Side-chain replacements in a minibinder against Plasmid maintenance system killer

A glutamate on one helix of the target lies at the centre of the site studied here, surrounded by the loop, aromatic, aliphatic and charged residues of a 72-residue minibinder. The target is Plasmid maintenance system killer from Chloroflexota, possibly a single domain of it. All structures and binding outcomes described here come from computational prediction, and none is measured.

Target sequence: MDVAFRSRRLQQRYERSAEATRSWGPDVGRRYIQRVESLFGADRIQDLYQVRAFDLHPLTGDRAGQYAMRLTGQMRLILTIDGDRNVTVEEVTDYHA

Starting binder: VLESLRRPGEIYRAMRRAAGSEDTDRAVAEIAAEIKKDPELQEHARRLIEAFGIDPDEPDSLRKLAAKLRAQ

The two are predicted to dock like this:
Amino acid sequence: MDVAFRSRRLQQRYERSAEATRSWGPDVGRRYIQRVESLFGADRIQDLYQVRAFDLHPLTGDRAGQYAMRLTGQMRLILTIDGDRNVTVEEVTDYHA
Amino acid sequence: VLESLRRPGEIYRAMRRAAGSEDTDRAVAEIAAEIKKDPELQEHARRLIEAFGIDPDEPDSLRKLAAKLRAQ
């Protein structure tokens, strides 16, 4: 798929594991790299819905038009999706009730 | 053809396909052989293996990666 990043910093955290670790610690940093690799490696967005561990789903309310993918129990990768082959990495955020 | 392995996500993609194949060990060995031919692919594979918490210097690191991807 075509993957874009909201910011240069998000791209650097993918490209350099030390930057991801500095930003979010080793566990979230590794999961971020794993998830972004899976975005690049997927043919179509529907392939990502089939991975239960990702729990990919649309968001509502103030985040309508965004999607969440699970990194850890508390941490999510926020995406925007255009068509079936274009995805933008928007942010990593704490998911709370 | 594995020429596209240099592109982002392509080693991951190849490894997921290998993890889902009937003969995982053979498929992983083919990917490992292509990685050995190219120092740039070796660096990309190392980074990916480390992201899954695996020691990239272990002889079975790619087989362990395939196992983690299968469990996903």
């Amino acid at each position: 798929m075509d993957v874009a990043f909201r910011s240069r910093r998000l791209q650097q955290r993918y490209e350099r594991s030390a930057e991801a670790t500095r930003s979010w610690g080793p566990d979230v940093g590794r999961r971020y790299i794993q998830r972004v690799e899976s975005l690049f490696g997927a043919d179509r967005i529907q392939d990502l819905y089939q991975v239960r561990a990702f729990d990919l789903h649309p968001l509502t309310g103030d985040r309508a038009g965004q999607y969440a993918m699970r990194l850890t129990g508390q941490m999510r990768l926020i995406l925007t999706i255009d068509g079936d082959r274009n995805v933008t990495v928007e942010e990593v955020t704490d998911y709370h009730a | 053809v594995l020429e596209s392995l240099r592109r982002p996500g392509e080693i991951y993609r190849a490894m997921r396909r290998a993890a889902g194949s009937e003969d995982t060990d053979r498929a992983v060995a083919e990917i490992a052989a292509e990685i050995k031919k190219d120092p740039e692919l070796q660096e990309h594979a190392r980074r990916l293996i480390e992201a899954f918490g695996i020691d990239p210097d272990e002889p079975d690191s790619l087989r362990k990666l395939a196992a983690k991807l299968r469990a996903q």

That glutamate is target E37. In the starting model it hydrogen-bonds to the backbone of binder G9, forms a salt bridge with binder R47, and lies against binder Y12 and L48. To one side, binder P8 and R13 meet target F40, G41 and D43; to the other, binder A51 and F52 cover target I33 and Q34. Each candidate carries one or two replacements in the current lead, which is initially this starting design.

1. The Q72E variant is predicted to bind less tightly than the current lead. The binder's terminal glutamine grazes target R35, V51, A53 and F54, whereas glutamate keeps no lasting contact. An acidic side chain beside the terminal carboxylate may prefer solvent to this partly nonpolar patch. Q72 stays.

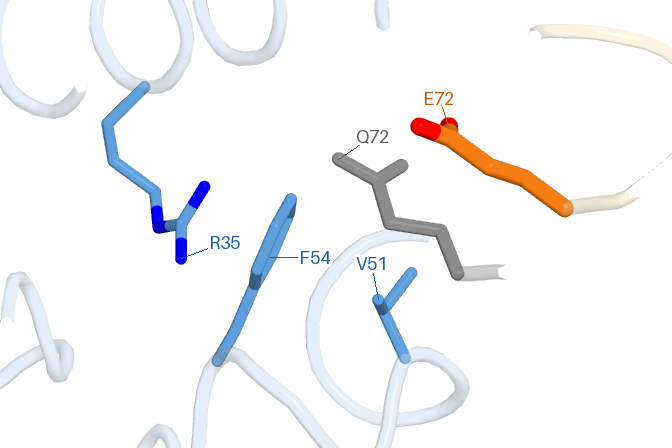
Q72E beside target R35, V51 and F54, with the old side chain in gray, the new one in orange and target residues in blue. Dashes in these pictures mark polar contacts in a single prediction; the text goes by what most predictions agree on, which may be fewer bonds.

2. The D25E variant is expected to bind about as well as the current lead. Neither acid at this position in the binder's third helix engages the target, so the extra methylene presumably changes little. D25 is kept.

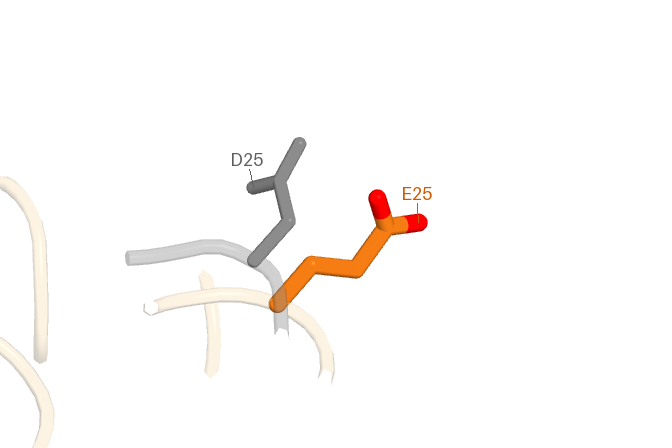
D25E, with no target residue near enough to draw.

3. Together, V1M and E50A amount to a large predicted loss for binding. Binder V1 makes no persistent contact and E50 only brushes target R30, yet the variant cannot be placed reliably on the target. A lost charge attraction is conceivable, but the contacts explain little and neither replacement is isolated. Both are dropped.

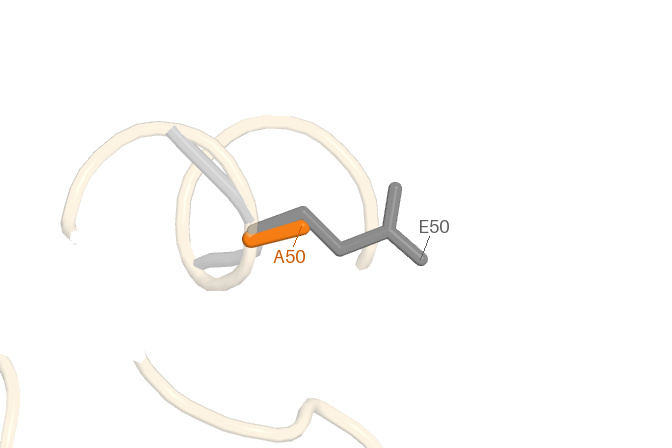
E50A laid onto the earlier design's pose, with no target residue near enough to draw.

4. With P8R and R16L swapped in, the design becomes a much weaker binder in the model. In the lead, binder P8 rests against target F40, and binder R16 just reaches target V51. The variant, which adds a charge in the loop and removes one from the second helix, has no dependable docked position. The pair is discarded.

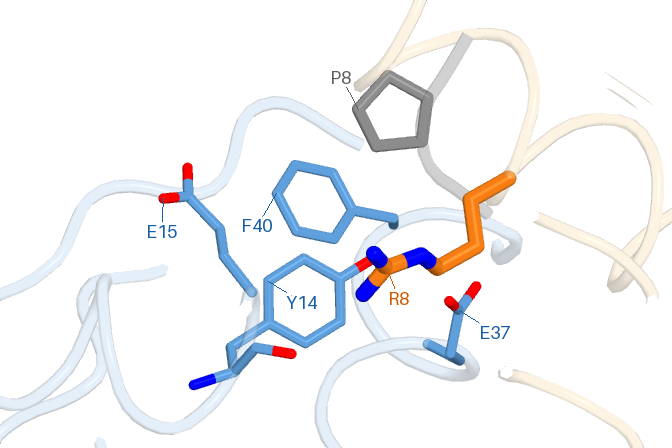
P8R laid onto the earlier design's pose, with target Y14, E15, E37 and F40.

5. Against the current lead, P8R alone is predicted to bind better. The arginine exchanges proline's contact with target F40 for glancing contacts with target Y14, E15 and E37, and its positive charge plausibly suits those two acids. Elsewhere, binder Q72 settles against target A53 and gains a hydrogen bond between their backbones. This candidate becomes the lead, and it implicates R16L, alone or in combination, in the previous loss.

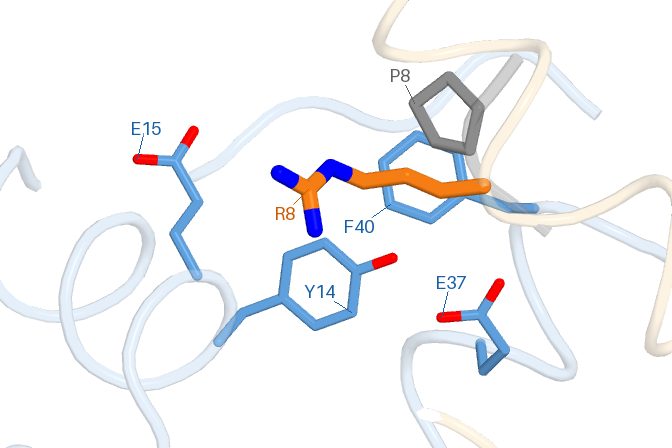
P8R with target Y14, E15, E37 and F40.

6. The R13K variant is computed to bind more tightly than the current lead. Like arginine, lysine lies over target G41 and forms a salt bridge with target D43. Its more compact charged group may fit better, although the unchanged contacts do not account for the gain. K13 is carried forward.

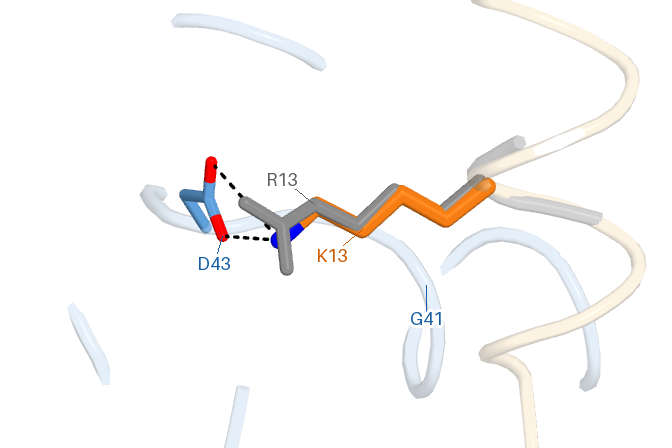
R13K with target G41 and D43.

7. The F52L variant is expected to bind far less avidly than the current lead. Binder F52, in the fourth helix, lies against target Q34, and with leucine the model finds no convincing complex. A flat aromatic face probably supports the glutamine in a way that a smaller, branched side chain cannot. F52 stays.

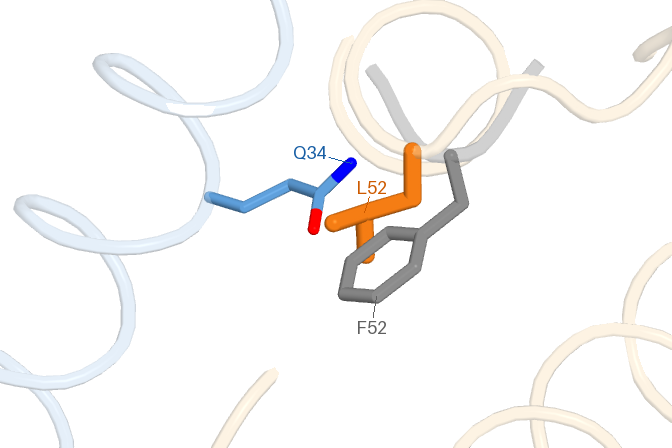
F52L laid onto the earlier design's pose, with target Q34.

8. On the model's evidence, G9R is a large loss for binding. The binder's loop glycine hydrogen-bonds through its backbone to target E37, while the arginine variant has no well-defined placement. Despite the complementary charge, a side chain here may obstruct that close approach or strain the loop. G9 is retained.

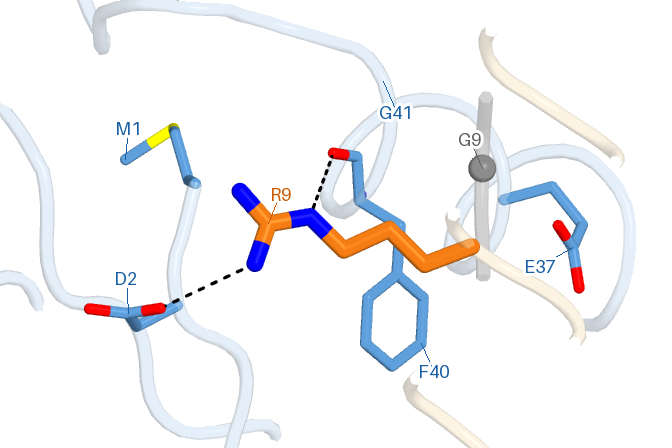
G9R with target M1, D2, E37, F40 and G41.

9. Introducing E43V and A51V yields a stronger predicted binder. Binder position 43 stays clear of the target with either residue. At binder position 51, valine preserves alanine's contact with target I33 and its backbone hydrogen bond to target Q34, and adds close contact with target R30 and Q34. Fuller nonpolar packing is a reasonable explanation, but neither replacement is tested separately. Both enter the lead.

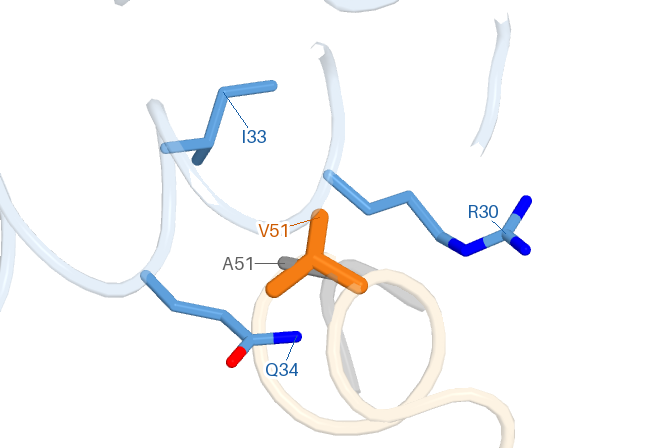
A51V with target R30, I33 and Q34.

10. Relative to the current lead, Q72E is predicted to bind far worse. Binder Q72 now has a backbone hydrogen bond with target A53; glutamate still touches A53 but loses that bond. As in the first candidate, the added charge seems to loosen the terminus, which here has more to lose. Q72 remains.

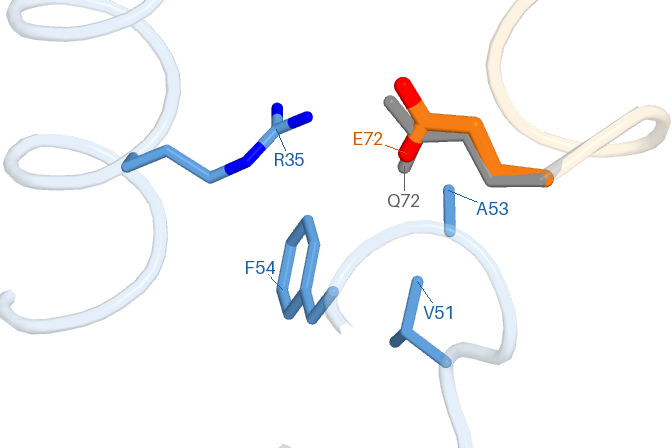
Q72E with target R35, V51, A53 and F54.

11. The H44R variant binds much less tightly than the current lead in the prediction. Binder H44 has no sustained contact with the target, yet arginine leaves the complex unresolved. The contacts offer no explanation, though an indirect effect on the fourth helix is possible. H44 is kept.

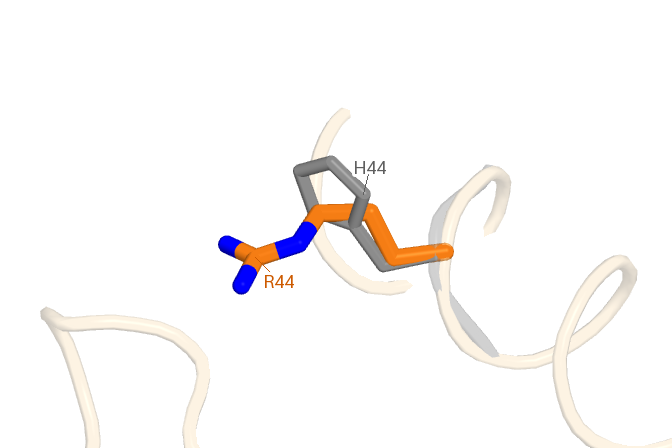
H44R laid onto the earlier design's pose, with no target residue near enough to draw.

12. The Y12F variant is expected to bind far less avidly than the current lead. Binder Y12, in the second helix, sits against target E37 and S38, and with phenylalanine the binding geometry becomes uncertain. Only the hydroxyl is removed, which suggests that this polar surface favors a polar ring tip, although no specific hydrogen bond is identified. Y12 stays.

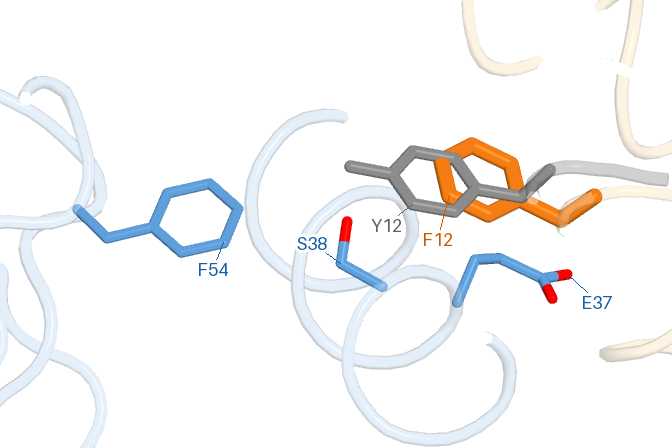
Y12F with target E37, S38 and F54.

13. G9L, as modelled, is a large loss for binding. The variant has no reliable placement to show glycine's backbone bond to target E37. Since a nonpolar and a charged side chain fare similarly, the likely constraint is space or loop conformation. G9 is again retained.

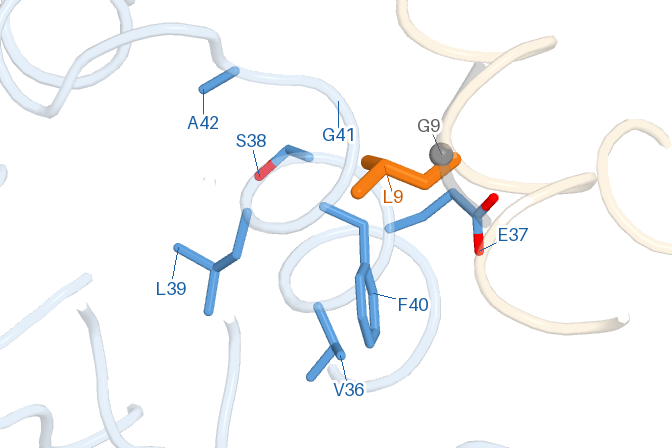
G9L laid onto the earlier design's pose, with target V36, E37, S38, L39, F40, G41 and A42.

14. With R47H and V51I in place, the design ends up a much weaker predicted binder. In the lead, binder R47 hydrogen-bonds to the backbone of target Y14, and binder V51 fits against target R30, I33 and Q34. The variant does not dock convincingly. Histidine may be too short or isoleucine too bulky, and the two effects cannot be separated. Neither is adopted.

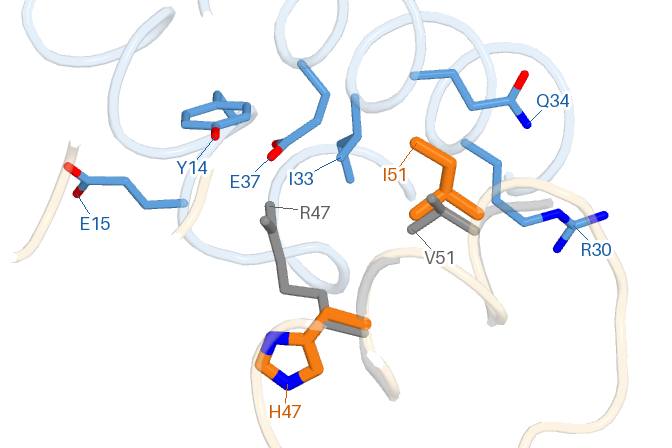
V51I and R47H laid onto the earlier design's pose, with target Y14, E15, R30, I33, Q34 and E37.

15. Compared with the current lead, E22P is predicted to bind about equally well. This binder loop position is out of contact with the target before and after, and apparently accommodates proline's restricted backbone. E22 stays.

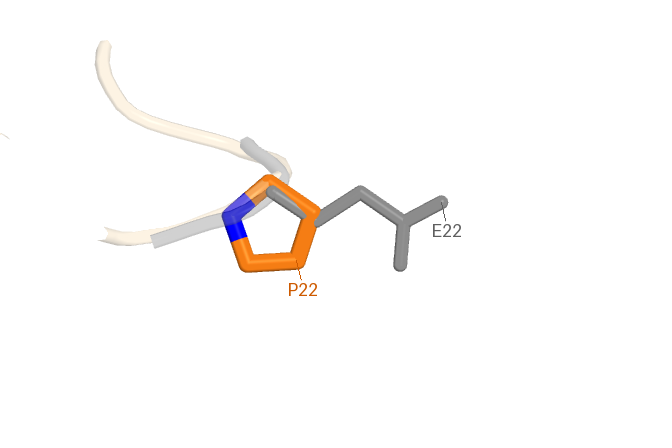
E22P, with no target residue near enough to draw.

16. The R8K variant is computed to bind about as tightly as the current lead. In this lead, binder R8 lies against target F40 and forms a salt bridge with target E15. Lysine keeps the F40 contact without the bridge, suggesting that a long, basic side chain matters more than that particular pairing. R8 is kept.

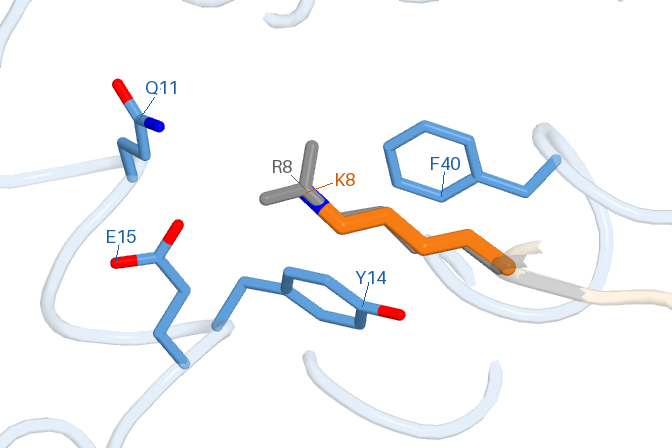
R8K with target Q11, Y14, E15 and F40.

The best design is therefore the ninth candidate, which carries P8R, R13K, E43V and A51V. It is predicted to bind far better than the starting design, and its interface is modelled with confidence.

Final binder: VLESLRRRGEIYKAMRRAAGSEDTDRAVAEIAAEIKKDPELQVHARRLIEVFGIDPDEPDSLRKLAAKLRAQ

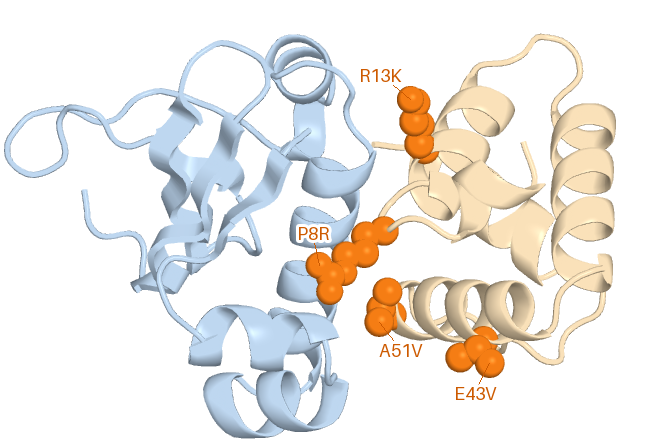
The final complex, with the target in pale blue, the binder in pale orange and side chains that differ from the start as orange spheres.

The predictions favor a binder that closely surrounds target E37, with glycine at position 9, tyrosine at 12 and the untested leucine at 48. They favor arginine or lysine at binder position 8, beside target E15 and F40, and lysine at 13, facing target D43. Along the binder's fourth helix, the preferred design has R47 reaching the backbone of target Y14, valine at 51 against target R30, I33 and Q34, and an aromatic ring at 52 against target Q34. The evidence for positions 47 and 51 comes only from paired replacements, as does that for keeping binder R16 next to target V51. At the terminus, neutral Q72 is favored beside target A53.

The models argue against bulky side chains at binder position 9, removal of the hydroxyl at 12, leucine at 52 and glutamate at 72. Positions away from the interface also need care: D25E and E22P appear neutral, whereas H44R carries a large predicted cost.